The target is an endonuclease/exonuclease/phosphatase domain-containing protein from Hibiscus trionum: MRLLSWNVWGLGKPRTVGRLRDFLRDVNPSVVFLIETKLHTDEMMKVRKRCGFPNGVEVGSRGRSGGLCLGWRDGCQISLRSFSVRHIDFMVFDDGSGRGGVALVFIELRRNKIGGHRGTCYDS

The starting binder is a nanobody: DVQLQESGGGLVQAGGSLRLSCAASGSTSSIFLMGWWRQAPGKEREFVARILKNGITELADSVKGRFTISIDSAENTLALQMNRLKPEDTAVYYCFAQTSRQYWGQGTQVTVSS

The predicted pose of the binder on its target:
């Protein structure tokens, strides 16, 4: 299972969404975590599904700032434990047993300093 | 599997109130949030409100201060209290539950006349 964390720096334009889809196709993650989506919850849900992630949870941006999205493909066993404007806390389970899992907490750091690292890919 | 059944929709005059309910059945122990989305004619489905099992809520800006979401302490029954209704609140309201998958109800019509 492959997990990608990615700062998208806004998804308000169709070209930006197209670039995200291309990148996700190349990386081919099972679970994606997006930050700085700058979309409301309903908008982000549509983009997530368009990018090939039928399952997920969105935390809408406040105004034109922030925004989180966790998305996962069919067959992944995900349980959300909590979320806020800056984090999503979830478990990924070994399919079939329902026993044991890996807990993951993705936290968006404060945006007072713009630039730098755009994303991280985790392989299991 | 989870099955969702909405009730409480209807016709109401602007300024009025309605209370929607959603009963969940099936594998309900795996639900970690529930909520409401709505779809007006000719528009895409939009987020209204949601609540986590631990009581944390989120409401869309357009309904904040007018709508309240809650879960009955008896479990698995979601409610949406809609006050000071406006004609733009007219839509089919869908109950939503999240496990590792998303589950949707069949929808209940809310019509607000001016």
């Amino acid at each position: 299972m492959r997990l990608l964390s990615w700062n998208v720096w806004g998804l308000g334009k169709p070209r930006t969404v197209g670039r995200l889809r291309d990148f996700l196709r190349d990386v081919n993650p099972s679970v994606v975590f997006l930050i700085e989506t700058k979309l409301h919850t309903d908008e982000m849900m549509k983009v997530r599904k368009r990018c090939g992630f039928p399952n997920g949870v969105e935390v809408g941006s406040r105004g034109r700032s922030g925004g989180l999205c966790l998305g996962w493909r069919d067959g992944c066993q995900i349980s959300l434990r909590s979320f806020s404007v800056r984090h999503i806390d979830f478990m990924v389970f070994d399919d079939g047993s329902g026993r044991g899992g890996v807990a993951l907490v993705f936290i968006e750091l404060r945006r007072n300093k713009i630039g730098g690292h755009r994303g991280t890919c985790y392989d299991s | 599997d989870v099955q969702l059944q909405e009730s409480g929709g209807g016709l109401v005059q602007a300024g009025g109130s309605l209370r929607l309910s959603c009963a969940a059945s099936g594998s309900t122990s795996s639900i970690f949030l529930m909520g409401w989305w709505r779809q007006a004619p000719g528009k895409e489905r939009e987020f209204v409100a949601r609540i986590l099992k631990n009581g944390i809520t989120e409401l869309a800006d357009s309904v904040k201060g007018r709508f309240t979401i809650s879960i009955d302490s008896a479990e698995n029954t979601l409610a949406l209290q809609m006050n000071r209704l406006k004609p733009e609140d007219t839509a089919v309201y869908y109950c939503f539950a999240q496990t590792s998958r998303q589950y949707w109800g069949q929808g209940t019509q809310v019509t607000v006349s001016s």

The site spans a target helix carrying T41, D42, M45, K46 and K49, strands comprising N55 to V59, W72 and I78 to F83, and nearby loops. Numbering is sequential along each chain, not by an antibody scheme. All complexes are modelled and all outcomes are predicted from them, not measured. Each mutant is compared with the template, the best design so far. Initially that is the starting nanobody, which cannot be placed reliably on the target.

The predicted effect of Q to E at position 102, in CDR3, is favorable. The binder now takes a defined pose, with E102 forming a salt bridge to target K49. Glutamate is about the size of glutamine, so its charge probably supplies the anchor. This mutant becomes the template.

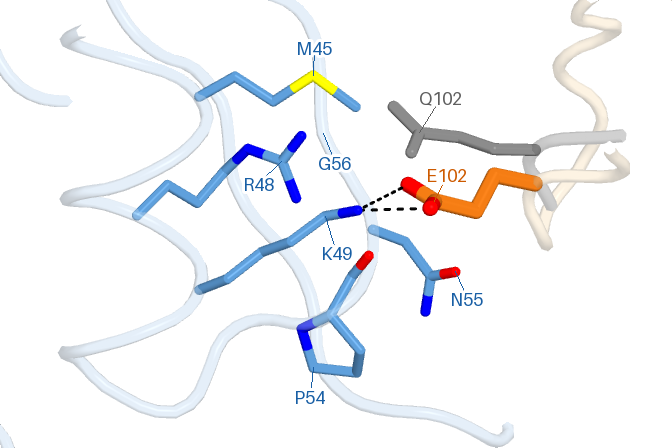
Q to E at position 102, old side chain gray and new orange, with target M45, R48 and K49 in blue. Only one of the repeated predictions is pictured each time, with dashes for its possible hydrogen bonds; the text follows the consensus of the predictions, so the two can differ.

R to L at position 50, in CDR2, probably leaves the binder holding less tightly, as modelled. Arginine hydrogen-bonds to the backbone of target E58 and rests against target F83. Leucine makes the pose uncertain, perhaps because this spot beside exposed backbone suits a polar group. The template keeps R50.

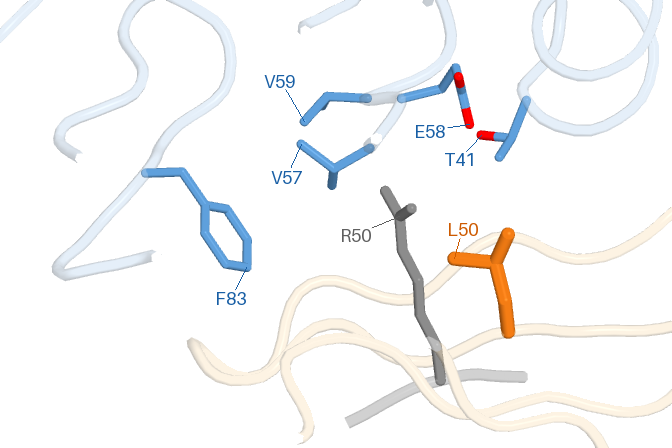
R to L at position 50, with target E58, V59 and F83.

If we introduce F to Y at position 32, R to E at 50 and F to Y at 96, we see far looser predicted binding. In the template, F32 in CDR1 lies against target W72, S79 and L80, and F96 in CDR3 grazes target M45. The mutant has no dependable pose, and the added hydroxyls cannot be judged apart from the charge reversal.

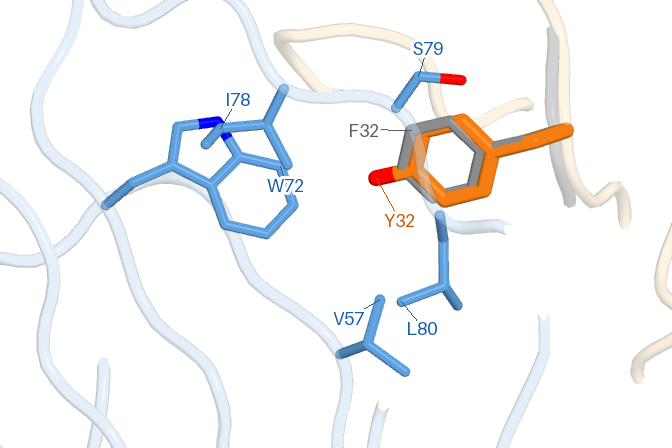
F to Y at position 32, overlaid on the template's pose, with target W72 and L80.

When F to V at position 32, T to P at 99 and S to L at 100 are applied, modelled binding weakens sharply. The pose is unresolved. In the template, S100 in CDR3 hydrogen-bonds to target W72 through its backbone, and also to the backbone of target C76 and I78. Losing its hydroxyl, constraining the loop with proline or shrinking residue 32 could each matter.

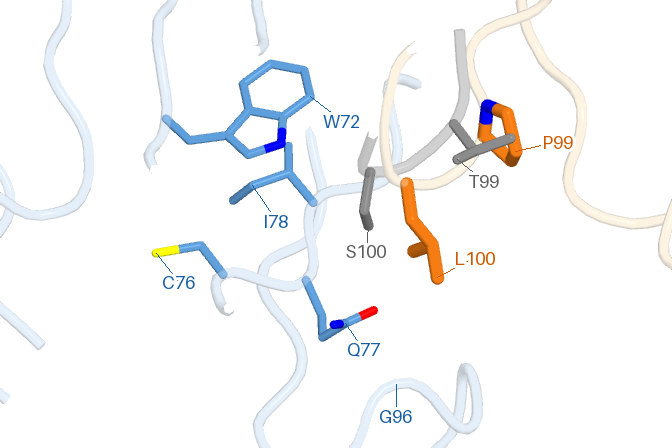
T to P at position 99 and S to L at 100, with target W72, C76 and I78.

I'd call E to Y at position 102 a heavy loser for predicted binding. Tyrosine cannot keep the salt bridge to target K49, and the binder no longer settles in place.

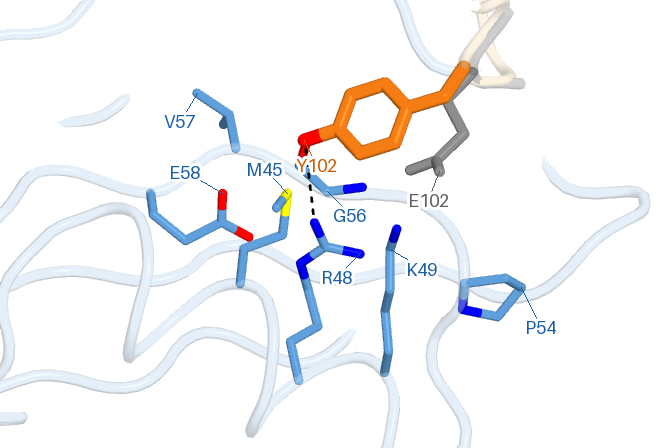
E to Y at position 102, with target M45, R48 and K49.

After E to L at position 102, the binder shows a large loss in predicted affinity. The pose is again uncertain, suggesting that hydrophobic bulk cannot replace a negative charge opposite target K49. E102 stays.

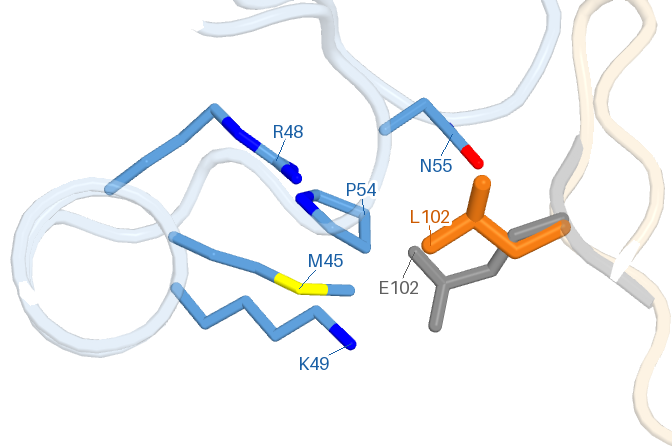
E to L at position 102, overlaid on the template's pose, with target R48 and K49.

The computed effect of L to G at position 52 with I to S at 56, both in CDR2, is favorable. L52 lies against target L80, S82 and F83, whereas glycine only brushes F83. Serine replaces isoleucine's marginal contact with packing against target F83 and a hydrogen bond to its backbone. Binder R50, N54 and E58 gain contacts with target V59, S82 and G60, respectively. Smaller residues may let the loop sit closer, though neither mutation is isolated. Both enter the template.

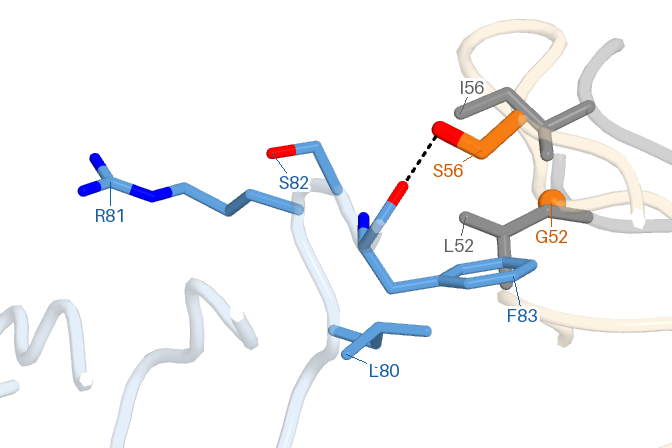
L to G at position 52 and I to S at 56, with target L80, S82 and F83.

F to Y at position 32 with E to T at 58 probably leaves the binder holding far less tightly, by prediction. Binder E58 hydrogen-bonds to target T41 and the G60 backbone, and leans on target V59. Threonine may be too short for this, but the tyrosine could equally explain why no reliable pose emerges.

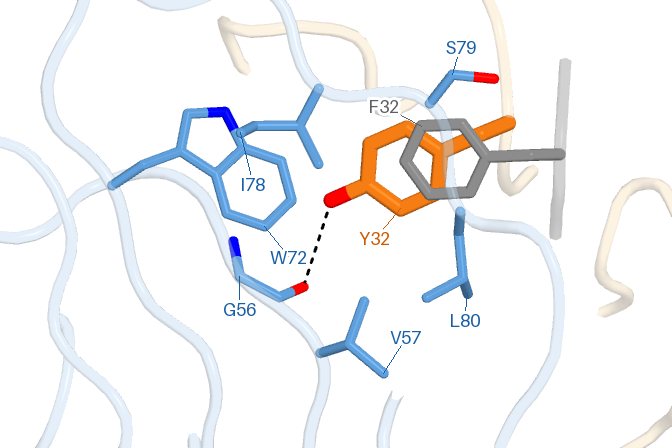
F to Y at position 32, with target W72, I78 and L80.

If we introduce R to H at position 50, we see tighter predicted binding. Histidine stays against target F83 but gives up target V59 and the hydrogen bond to the target E58 backbone. Binder F32, L33 and E46 gain packing with target I78, L80 and D42, respectively, so a compact polar residue may help the surrounding surfaces meet. H50 is carried forward.

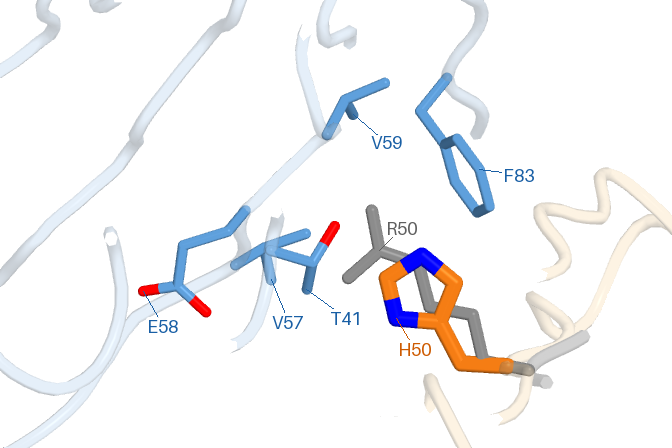
R to H at position 50, with target E58, V59 and F83.

When N to Q at position 54, in CDR2, is applied, binding is expected to stay about the same. Asparagine hydrogen-bonds to the backbone of target R81 and contacts S82, while glutamine only skims R81. Those interactions appear dispensable. The template is unchanged.

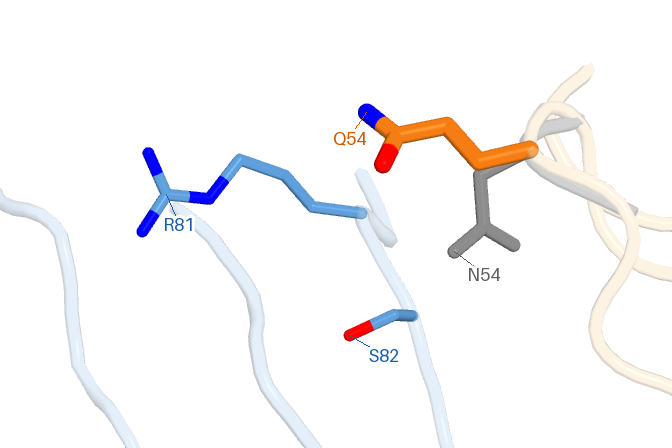
N to Q at position 54, with target R81 and S82.

I'd call G to R at position 52 with T to I at 57 a major predicted setback. Both original CDR2 residues lightly touch target F83, and the mutant has no trustworthy placement. Crowding is plausible, from either mutation.

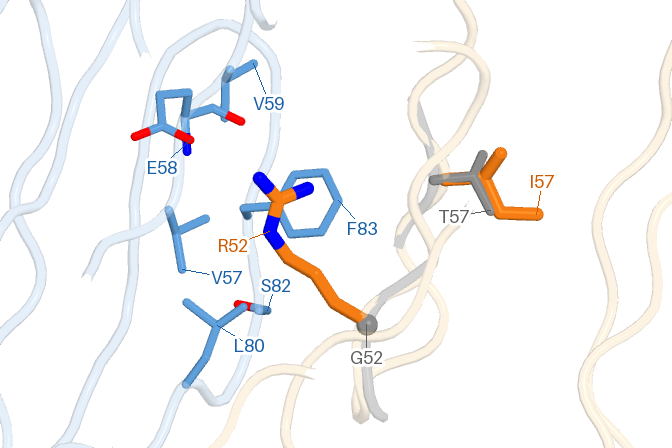
G to R at position 52 and T to I at 57, overlaid on the template's pose, with target L80 and F83.

After F to N at position 32, the binder shows a loss in computed affinity. Asparagine adds hydrogen bonds to the backbone of target I78 and L80, but no longer packs against target W72 or I78. Binder H50 also loses its packing with target F83. Hydrophobic coverage seems worth more than the polar gains, which include a salt bridge from binder E102 to target R48.

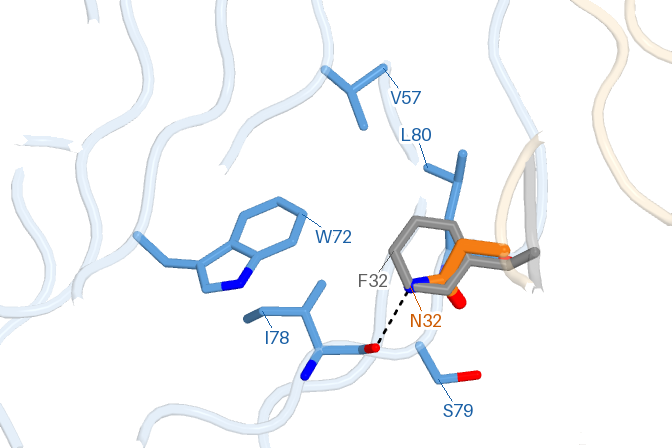
F to N at position 32, with target W72, I78 and L80.

The predicted effect of F to M at position 32 is neutral. Methionine still covers target W72, I78 and L80, suggesting that an aromatic ring is unnecessary. Packing with target S79 goes, as do binder S100's contacts with target Q77. The template keeps F32.

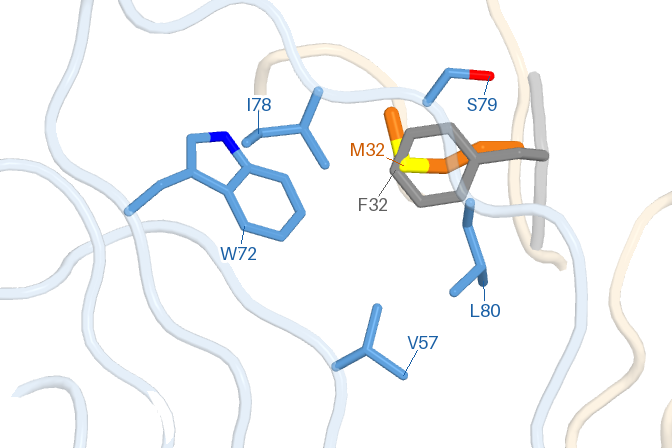
F to M at position 32, with target W72, I78 and L80.

Together, F to M at position 32, N to Q at 54 and R to K at 101 probably leave the binder holding more tightly, as modelled. M32 keeps the hydrophobic patch covered, and Q54 skims target R81. In CDR3, R101 grazes target N55, while lysine grazes target D74 too. The first two mutations are neutral alone, pointing to K101 or the combination, but the contacts do not explain the gain. All three join the template.

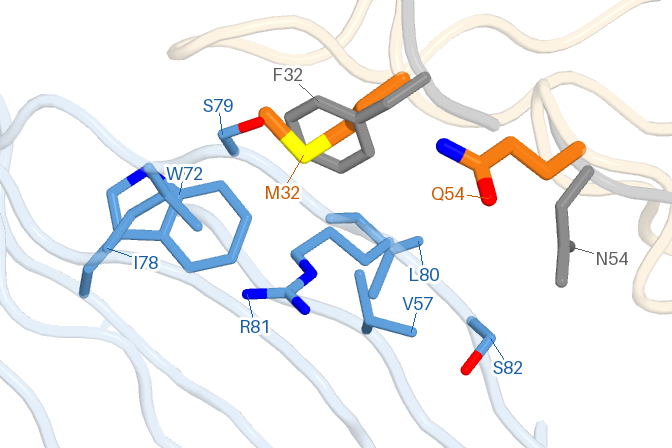
F to M at position 32 and N to Q at 54, with target W72, L80 and R81.

If we introduce M to Y at position 32 and E to Q at 102, we see much looser predicted binding, without a settled pose. Removing the charge opposite target K49 may be enough, although tyrosine may also fit poorly where methionine meets target W72, I78 and L80.

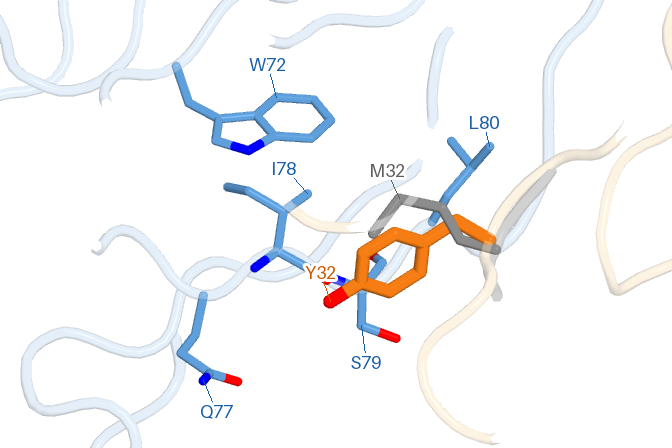
M to Y at position 32, overlaid on the template's pose, with target W72, I78 and L80.

When S to F at position 56 is applied, binding is expected to weaken. Phenylalanine spreads over target V59, F83, S84 and V85, but loses serine's hydrogen bond to the F83 backbone. Binder L33 loses its packing with target L80, and binder E46 sits near the like-charged target D42. The ring may shift the binder unfavorably.

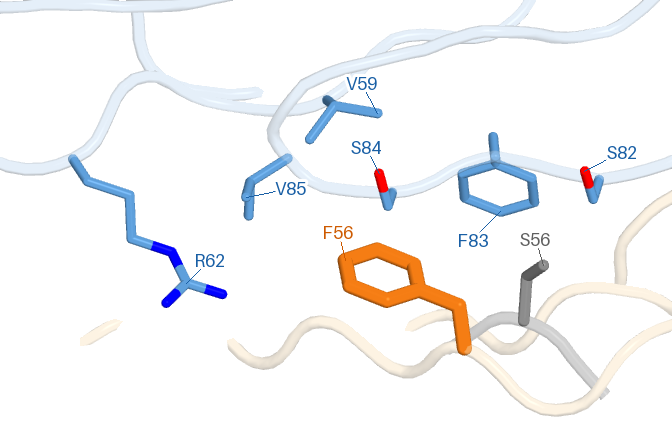
S to F at position 56, with target V59, F83, S84 and V85.

I'd call the combination of H to K at position 50, Q to D at 54 and S to Y at 56 a loser for predicted binding. K50 gains hydrogen bonds to target T41 and the target E58 backbone. D54 takes over bonding to the target F83 backbone, while Y56 lies on target F83 and S84. Binder L33, E58 and S100 lose contacts with target L80, V59 and N55, respectively, which may outweigh those gains.

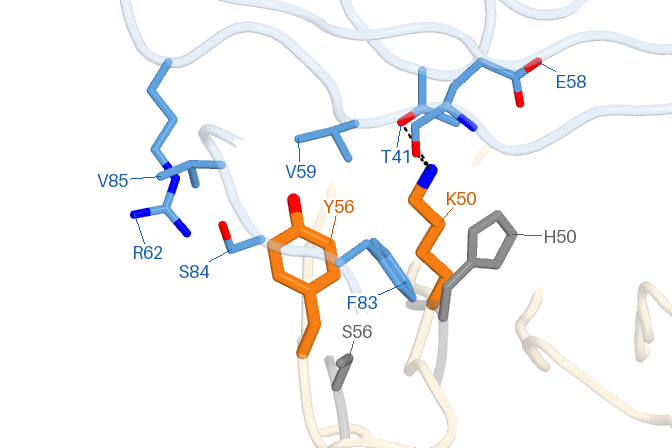
H to K at position 50 and S to Y at 56, with target T41, E58 and F83.

After T to I at position 99, the binder shows a steep drop in predicted affinity. Either residue hardly reaches target W72, but neighboring binder S100 loses its backbone hydrogen bond to W72, and binder E46 approaches target D42. The cost may be indirect, through the seating of CDR3.

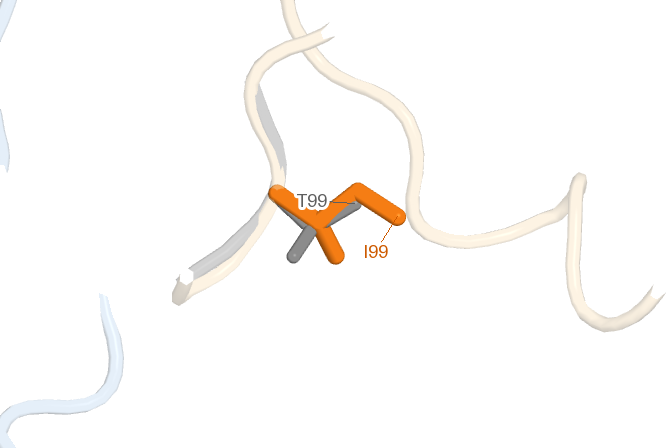
T to I at position 99, with no target residue close enough to draw.

The predicted effect of S to N at position 56 is strongly detrimental, and the template stands. Asparagine retains the packing and backbone hydrogen bond with target F83 but loses target S82, and binder E46 again nears target D42. These changes do not explain so large a drop.

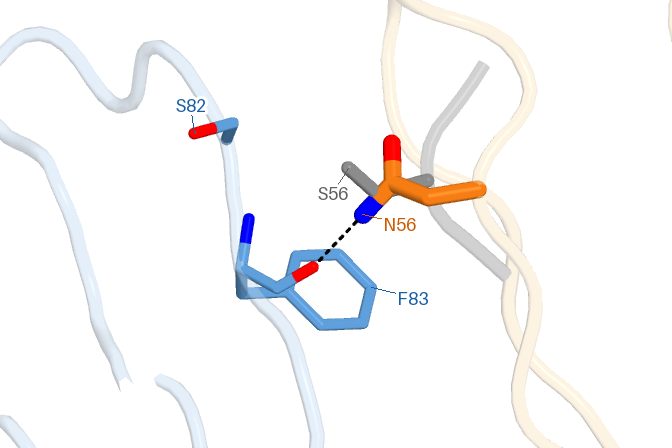
S to N at position 56, with target S82 and F83.

The best design, with a confidently modelled interface and far better predicted binding than the start, carries M32, H50, G52, Q54, S56, K101 and E102: DVQLQESGGGLVQAGGSLRLSCAASGSTSSIMLMGWWRQAPGKEREFVAHIGKQGSTELADSVKGRFTISIDSAENTLALQMNRLKPEDTAVYYCFAQTSKEYWGQGTQVTVSS

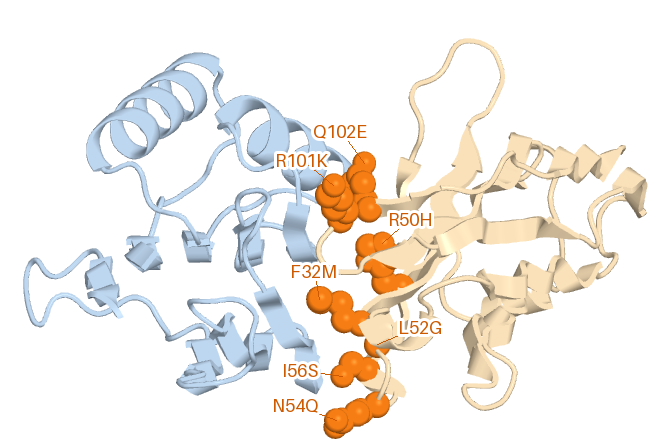
The final complex, target pale blue and binder pale orange, with side chains that differ from the start as orange spheres.

The predictions favor a binder with glutamate at 102 opposite target K49, and methionine or phenylalanine at 32 over target W72, I78 and L80. Around target F83 they favor compact CDR2 residues: histidine at 50, and glycine at 52 paired with serine at 56. Position 54 accepts asparagine or glutamine, and lysine at 101 is favored alongside M32 and Q54.

The modelled interface also rests on unchanged binder residues. W37, F47 and F96 cover the target helix, E44 pairs with target K46, L33 and Q98 lie against the strands, E58 hydrogen-bonds to target T41 and G60, and the S100 backbone bonds to target N55 and W72. The predictions argue against uncharged residues at 102, asparagine at 32, leucine at 50, larger residues at 56 and isoleucine at 99. Tyrosine at 32 is suspect, though it appears only alongside other mutations.